The target is a bacterial nucleotidyltransferase.

Target sequence: MTLLAAHLPISEQTLAQLCRRYPVRKLASFGSVLRQDFRPDSDVDVLVEFEPGHVPGLAFFAIQEELARLLGREVELHTPKFLSSYFRDQVLAEAAVQYEQG

Starting minibinder sequence: PPHDPEYSPRVQKRRARVMVRELLRERGLGGLSDRAIDLLAYEAVVLLMNVYEEEDGDIPLEEGWRIAKARFERELDAAIRAAQ

Structure prediction before any mutation:
């Protein structure tokens, strides 16, 4: 069971199919979706890792849109390197891995 | 845990739309559709994020945009030349 399933049901198989199509090496959730203060209108914060040294072009935003459709919520997709240096270590430490290649 | 909204790709896409409109206007292409502007803005944000990959996240946002904008301009100008 993924942590997204605690508030927003999505099958592990559906998520894995999405991640393999690009590919996404690792996908995690963070922020309010992991907490009790998650609201019906809250955005879902998702962290993705791609193969080293490359953010795939428009695919980045296509993943964001597809997740939003699957979860019925606005999704904000992030990468580890684009996180603010002030918050990066904290976000990476708290993030709950939902999919990992391999 | 909090994150810095300025480092949101969604926020940066909104900034990029303004930048793209200005760059297009400077080149006589101010009449492109909203969809074309949107796609170009996405491309600009991807360039920014790849700058962050190259710099291992150790670059101020304004410097990242300076580099990304220069790359975007070169790609835009090349695309304009290829269309002529």
């Amino acid at each position: 069971m993924t942590l997204l399933a605690a508030h927003l049901p999505i099958s592990e198989q559906t998520l894995a199919q999405l991640c393999r199509r690009y590919p996404v090496r690792k996908l995690a959730s963070f922020g309010s979706v992991l907490r009790q203060d998650f609201r019906p209108d809250s955005d879902v914060d998702v962290l993705v890792e791609f193969e080293p040294g490359h953010v795939p072009g428009l695919a980045f935003f296509a993943i964001q849109e597809e997740l939003a459709r699957l979860l019925g919520r606005e999704v904000e997709l992030h990468t580890p390197k684009f996180l603010s240096s002030y918050f990066r270590d904290q976000v990476l430490a708290e993030a709950a891995v939902q999919y990992e290649q391999g | 845990p909090p994150h810095d909204p300025e480092y949101s790709p969604r926020v940066q896409k909104r900034r990029a739309r303004v930048m793209v409109r200005e760059l297009l206007r400077e080149r006589g292409l101010g009449g492109l559709s909203d969809r074309a502007i949107d796609l170009l803005a996405y491309e600009a944000v991807v360039l920014l994020m790849n700058v962050y990959e190259e710099e291992d996240g150790d670059i101020p946002l304004e410097e990242g945009w300076r580099i990304a904008k220069a790359r975007f301009e070169r790609e835009l100008d090349a695309a304009i030349r290829a269309a002529q």

All structures and effects on binding described here are computed, not measured, and reflect how a predictive model judges the interface.

## Round 1: E53D and D56E

The starting design is the first reference. Binder E53 lies against target V55 and K81, and binder D56 forms a salt bridge with that lysine. In the E53D/D56E mutant, predicted target binding is diminished.

D53 only grazes its neighbors and E56 has no stable partner. Binder D58 gains a salt bridge to target R88, but hydrogen bonds to target V55 and R88 disappear. Both replacements keep their charge, so side-chain reach probably matters. Neither is kept.

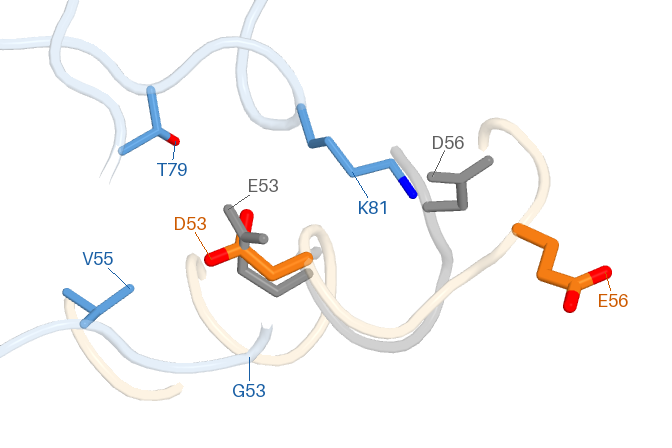
E53D and D56E near target G53, V55, T79 and K81, with old side chains in gray, new ones in orange and target residues in blue. Throughout, dashed lines are the polar contacts of just the one model drawn; the text follows the consensus of the predictions, so the two can differ.

## Round 2: Y52F

Y52, in binder helix 2, rests on target K81 and F82. Y52F renders the modelled binder no more or less sticky toward the target.

Phenylalanine keeps both contacts, which suggests that the ring does the packing and the hydroxyl adds little. The reference keeps Y52.

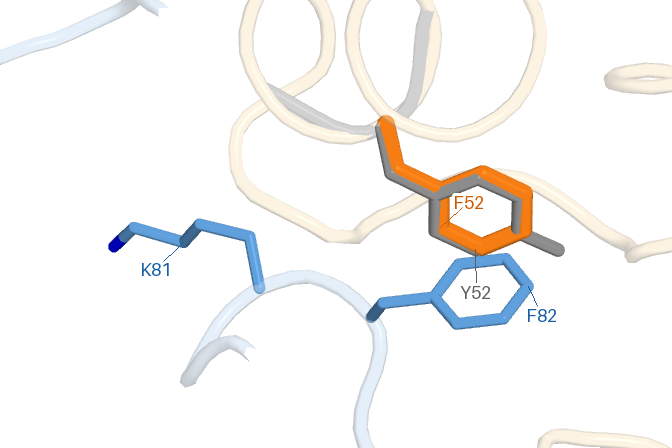
Y52F beside target K81 and F82.

## Round 3: P2E and M49E

Binder P2, in the N-terminal loop, brushes target F87, Q90 and V91, while M49 in helix 2 nestles against target V55, F60 and F82. Together, P2E and M49E are predicted to strongly disfavor complex formation.

The variant cannot be placed reliably on the target, so its contacts are unknown. Burying a charge in a hydrophobic patch is a plausible cause, although M49E is not tested alone. Both replacements are dropped.

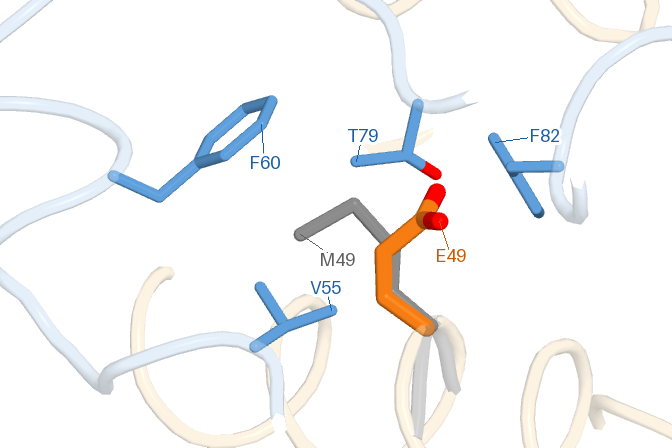
M49E, overlaid on the reference pose, with target V55, F60, T79 and F82.

## Round 4: V46N and L48F

In binder helix 2, V46 touches target G57 and F61, and L48 touches target F82. Introduce V46N with L48F and what you get is a large decline in predicted binding.

No dependable arrangement of the complex emerges. Asparagine may be too polar for this surface, or phenylalanine too bulky beside target F82, and the pairing cannot separate these explanations. The reference stands.

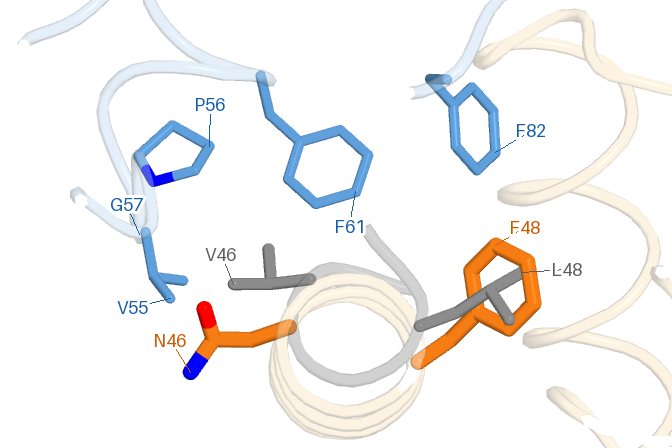
V46N and L48F with target V55, P56, G57, F61 and F82.

## Round 5: Y42A

Binder Y42, in helix 2, leans on target L58 and F61. In the Y42A mutant, computed target binding is enhanced.

Alanine still meets F61 but no longer reaches L58. Elsewhere, binder Y7 picks up target L83 and binder K13 picks up target F61. Removing the large ring may let the binder settle more comfortably. Y42A joins the reference.

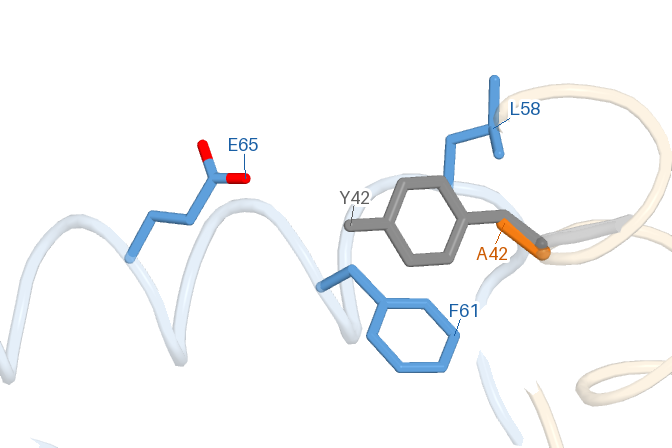
Y42A beside target L58, F61 and E65.

## Round 6: V46K and L61I

Binder V46 now sits against target V55 and G57, and L61 in binder helix 3 touches target F82. V46K with L61I renders the binder less sticky toward the target in the prediction.

K46 lies along target P56 and G57, I61 retains F82, and binder H3 gains a hydrogen bond to target D45. A long, charged side chain may fit poorly against this target loop, though isoleucine's different shape could also contribute. Neither is retained.

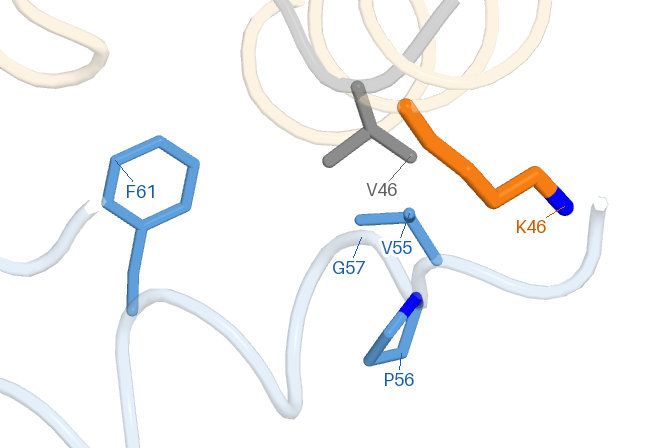
V46K beside target V55, P56, G57 and F61.

## Round 7: D4E

D4, in the binder's N-terminal loop, contacts target S84 and F87. D4E is expected to leave complex formation essentially unaffected.

The longer acid keeps both contacts and adds a hydrogen bond to S84. Such a bond may offer little over one to water. The reference keeps D4.

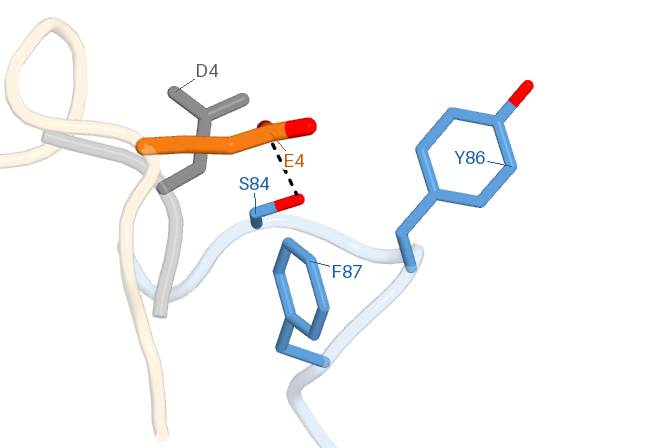
D4E near target S84, Y86 and F87.

## Round 8: L39E and M49L

In binder helix 2, L39 skims target L58, while M49 fits against target V55, F60 and F82. Introduce L39E with M49L and the result is an improvement in predicted binding.

L49 has the same partners as methionine, and E39 makes no lasting contact, so the contacts do not explain the gain. The less flexible leucine may suit the hydrophobic patch, or glutamate may suit an exposed helix position. Both enter the reference alongside Y42A.

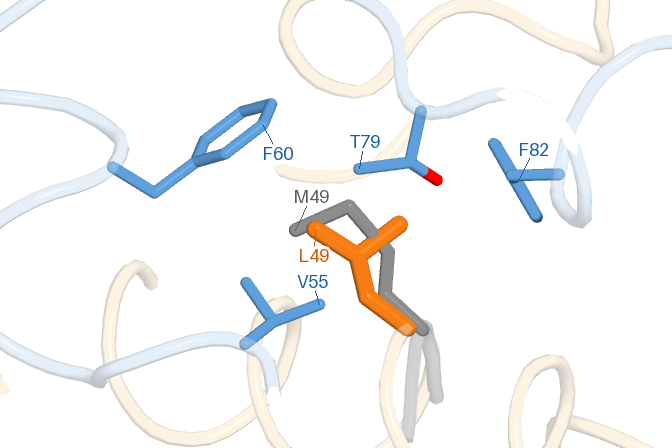
M49L among target V55, F60, T79 and F82.

## Round 9: Y7L and E43I

Binder loop residue Y7 spans target F82, L83 and S84, whereas E43 in helix 2 has no regular target partner. In the Y7L/E43I mutant, modelled target binding is diminished.

I43 reaches target L58, but L7 lets go of L83, and binder D4 loses target F87. Poorer packing of the N-terminal loop may outweigh the new contact, although neither replacement is isolated. Both are set aside.

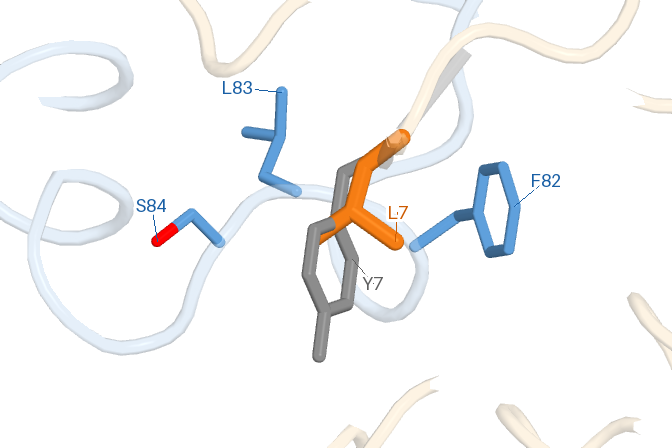
Y7L beside target F82, L83 and S84.

## Round 10: P60A

Binder P60, in the loop before helix 3, makes no persistent contact with the target. P60A is predicted to render the binder about as sticky as before.

Alanine does not engage the target either, and the loop apparently manages without proline's rigidity. The reference is unchanged.

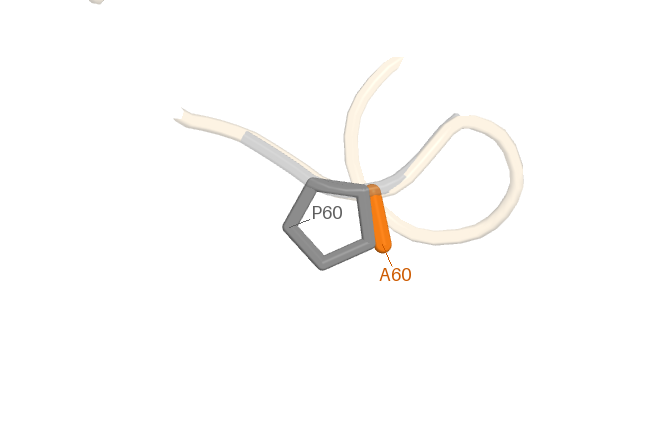
P60A, with no target residue near enough to show.

## Round 11: V46G

V46, in binder helix 2, presses on target V55 and G57. According to the prediction, V46G strongly favors complex formation.

Glycine only grazes target V55, P56 and G57, but binder E39, A42 and E43 all come to rest on target L58. The gain comes despite some losses, including the salt bridge from binder R10 to target D43. Glycine usually destabilizes a helix, yet here removing the side chain probably lets helix 2 approach the target more closely. That would also fit the declines in the variants carrying asparagine or lysine here. V46G is carried into the reference.

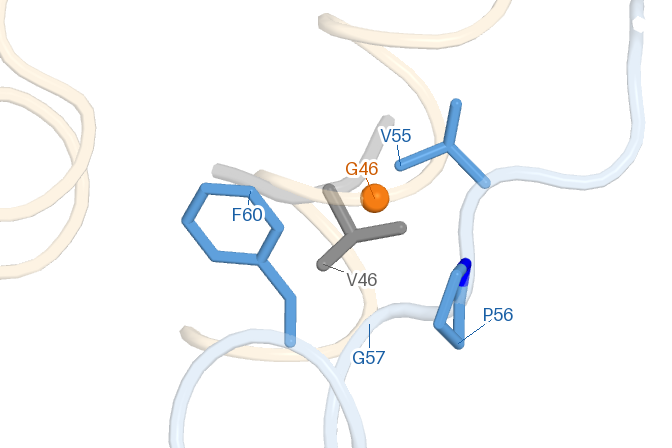
V46G beside target V55, P56, G57 and F60.

## Round 12: P2E and R10N

Binder P2 now touches target F30 and H78. R10, in binder helix 1, forms salt bridges with target E74 and E76 and a hydrogen bond to the backbone of target V75. Introduce P2E with R10N and you get no real shift in computed binding.

E2 contacts target F30 and G31 and pairs with R35, but also lies near the target's like-charged D45 and E94. N10 trades the arginine's interactions for a hydrogen bond to target Q64. Gains and losses may cancel, or both positions may matter little. Neither replacement is adopted.

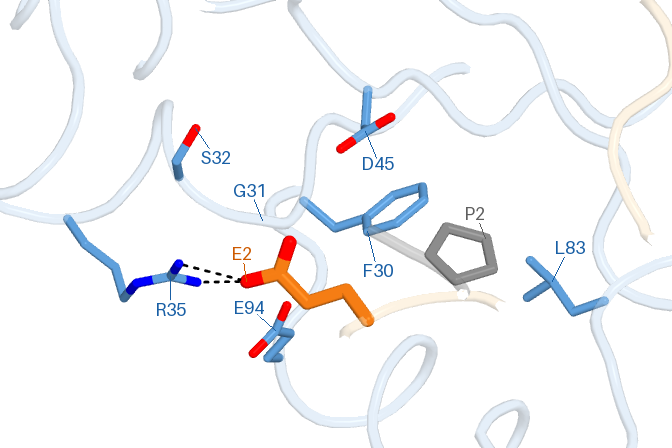
P2E with target F30, G31, S32, R35, D45, L83 and E94.

## Round 13: R10L

Binder R10, with its links to target E74, V75 and E76, is now replaced alone. In the R10L mutant, predicted target binding is preserved.

Leucine makes only glancing contact with target F61, Q64 and E76. The salt bridges therefore seem to add little overall, perhaps because pairing the charges barely repays the cost of removing their water. R10 stays in the reference.

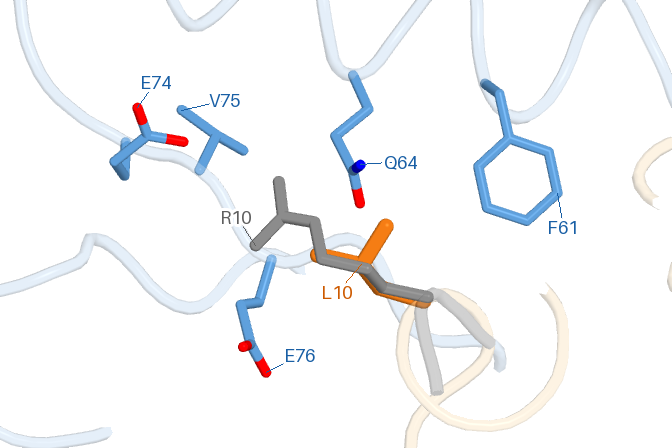
R10L near target F61, Q64, E74, V75 and E76.

## Round 14: Q12Y and E43D

Q12 in binder helix 1 touches target F82, and E43 in helix 2 touches target L58. Q12Y with E43D renders the modelled binder far less sticky toward the target.

Y12 contacts target F60 and F82, but binder P9 loses its packing against target F60, F61 and F82, and D43 scarcely reaches L58. The tyrosine may crowd P9 off the aromatic patch, while the shorter aspartate, a poor helix former, may add to the cost. The pair is dropped.

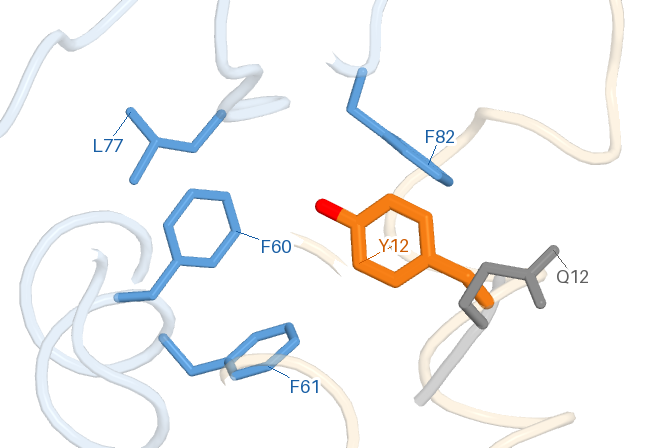
Q12Y among target F60, F61, L77 and F82.

## Round 15: E53D

Binder E53, late in helix 2, lies against target V55 and K81. On its own, E53D is predicted to leave complex formation largely unaffected.

D53 instead hydrogen bonds to the backbone of target G53, and binder N50 gains contact with target H54, possibly compensating. This points to D56E, or the combination, as the trouble in round 1, though the reference has changed since then. E53 is retained.

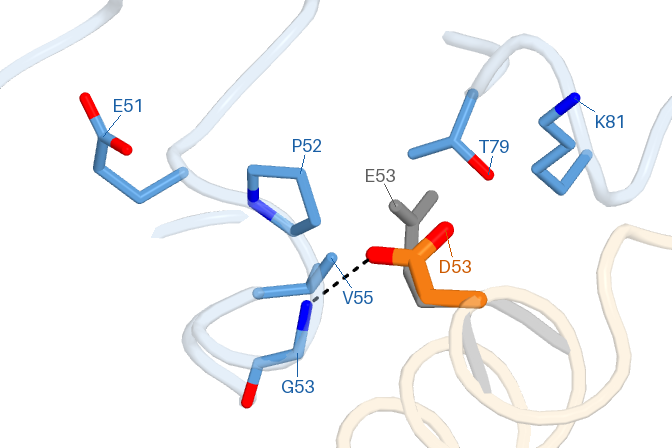
E53D near target E51, P52, G53, V55, T79 and K81.

## Round 16: E73V

E73, in binder helix 3, has no stable target partner. Introduce E73V and what follows is no appreciable shift in predicted binding.

Valine also stays clear of the target, which probably explains why losing the charge matters so little. The reference keeps E73.

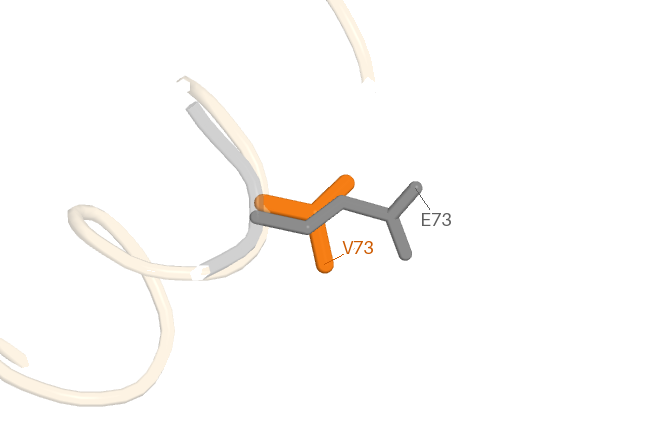
E73V, with no target residue close enough to appear.

## Round 17: K13R

Binder K13, in helix 1, rests against target F61. K13R is expected to render the binder neither more nor less sticky.

Arginine keeps that contact, presumably because either long side chain can lie against the ring. Binder E43 exchanges its packing on target L58 for a hydrogen bond to that residue's backbone. K13R is not carried forward.

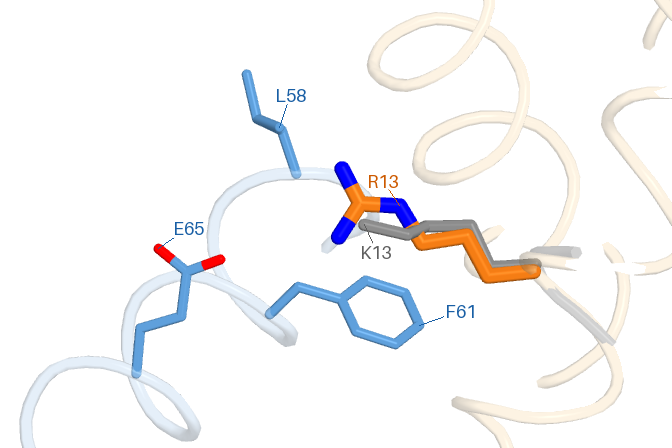
K13R beside target L58, F61 and E65.

## What the predictions favor

The best design is the reference from round 11, which carries L39E, Y42A, V46G and M49L. It ranks far above the start in predicted binding, and its interface is modelled with confidence.

Final sequence: PPHDPEYSPRVQKRRARVMVRELLRERGLGGLSDRAIDELAAEAVGLLLNVYEEEDGDIPLEEGWRIAKARFERELDAAIRAAQ

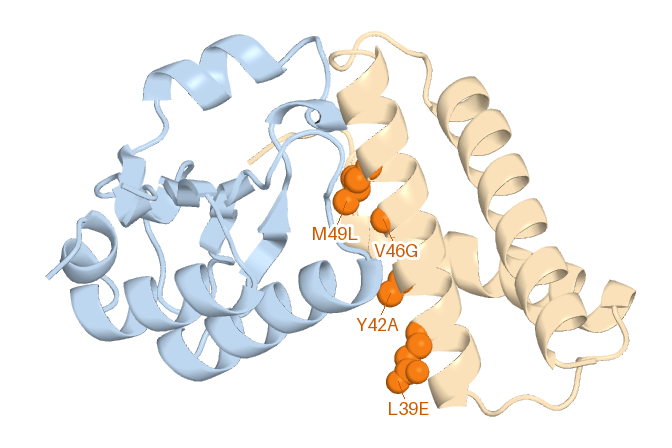
The final complex, with the target in pale blue, the binder in pale orange and L39E, Y42A, V46G and M49L marked as orange spheres.

The predictions favor a binder that closely covers the hydrophobic surface formed by target V55, L58, F60, F61 and F82. Binder P9, V45, L48, L49 and L61 supply nonpolar packing, together with an aromatic ring at 52, where tyrosine and phenylalanine serve equally. The clearest preference, supported by single replacements, is for small residues on helix 2: alanine at 42 and especially glycine at 46, which appears to let binder positions 39, 42 and 43 close in on target L58.

Around that core, the favored design has binder N50 hydrogen bonding to the backbone of target H54 and V55, binder D56 paired with target K81, and the backbone of binder G57 bonded to target R88. The replacements tried at binder positions 4, 10, 13, 60 and 73 make little predicted difference, even when they add a hydrogen bond or remove salt bridges.

The warnings come from paired replacements and are less certain. The predictions argue against a charge at binder position 49, larger polar residues at 46, added aromatic bulk at 12 or 48, loss of the ring at 7 and a longer acid at 56. Overall, they reward a close, uncrowded nonpolar fit more than extra polar contacts at the edge.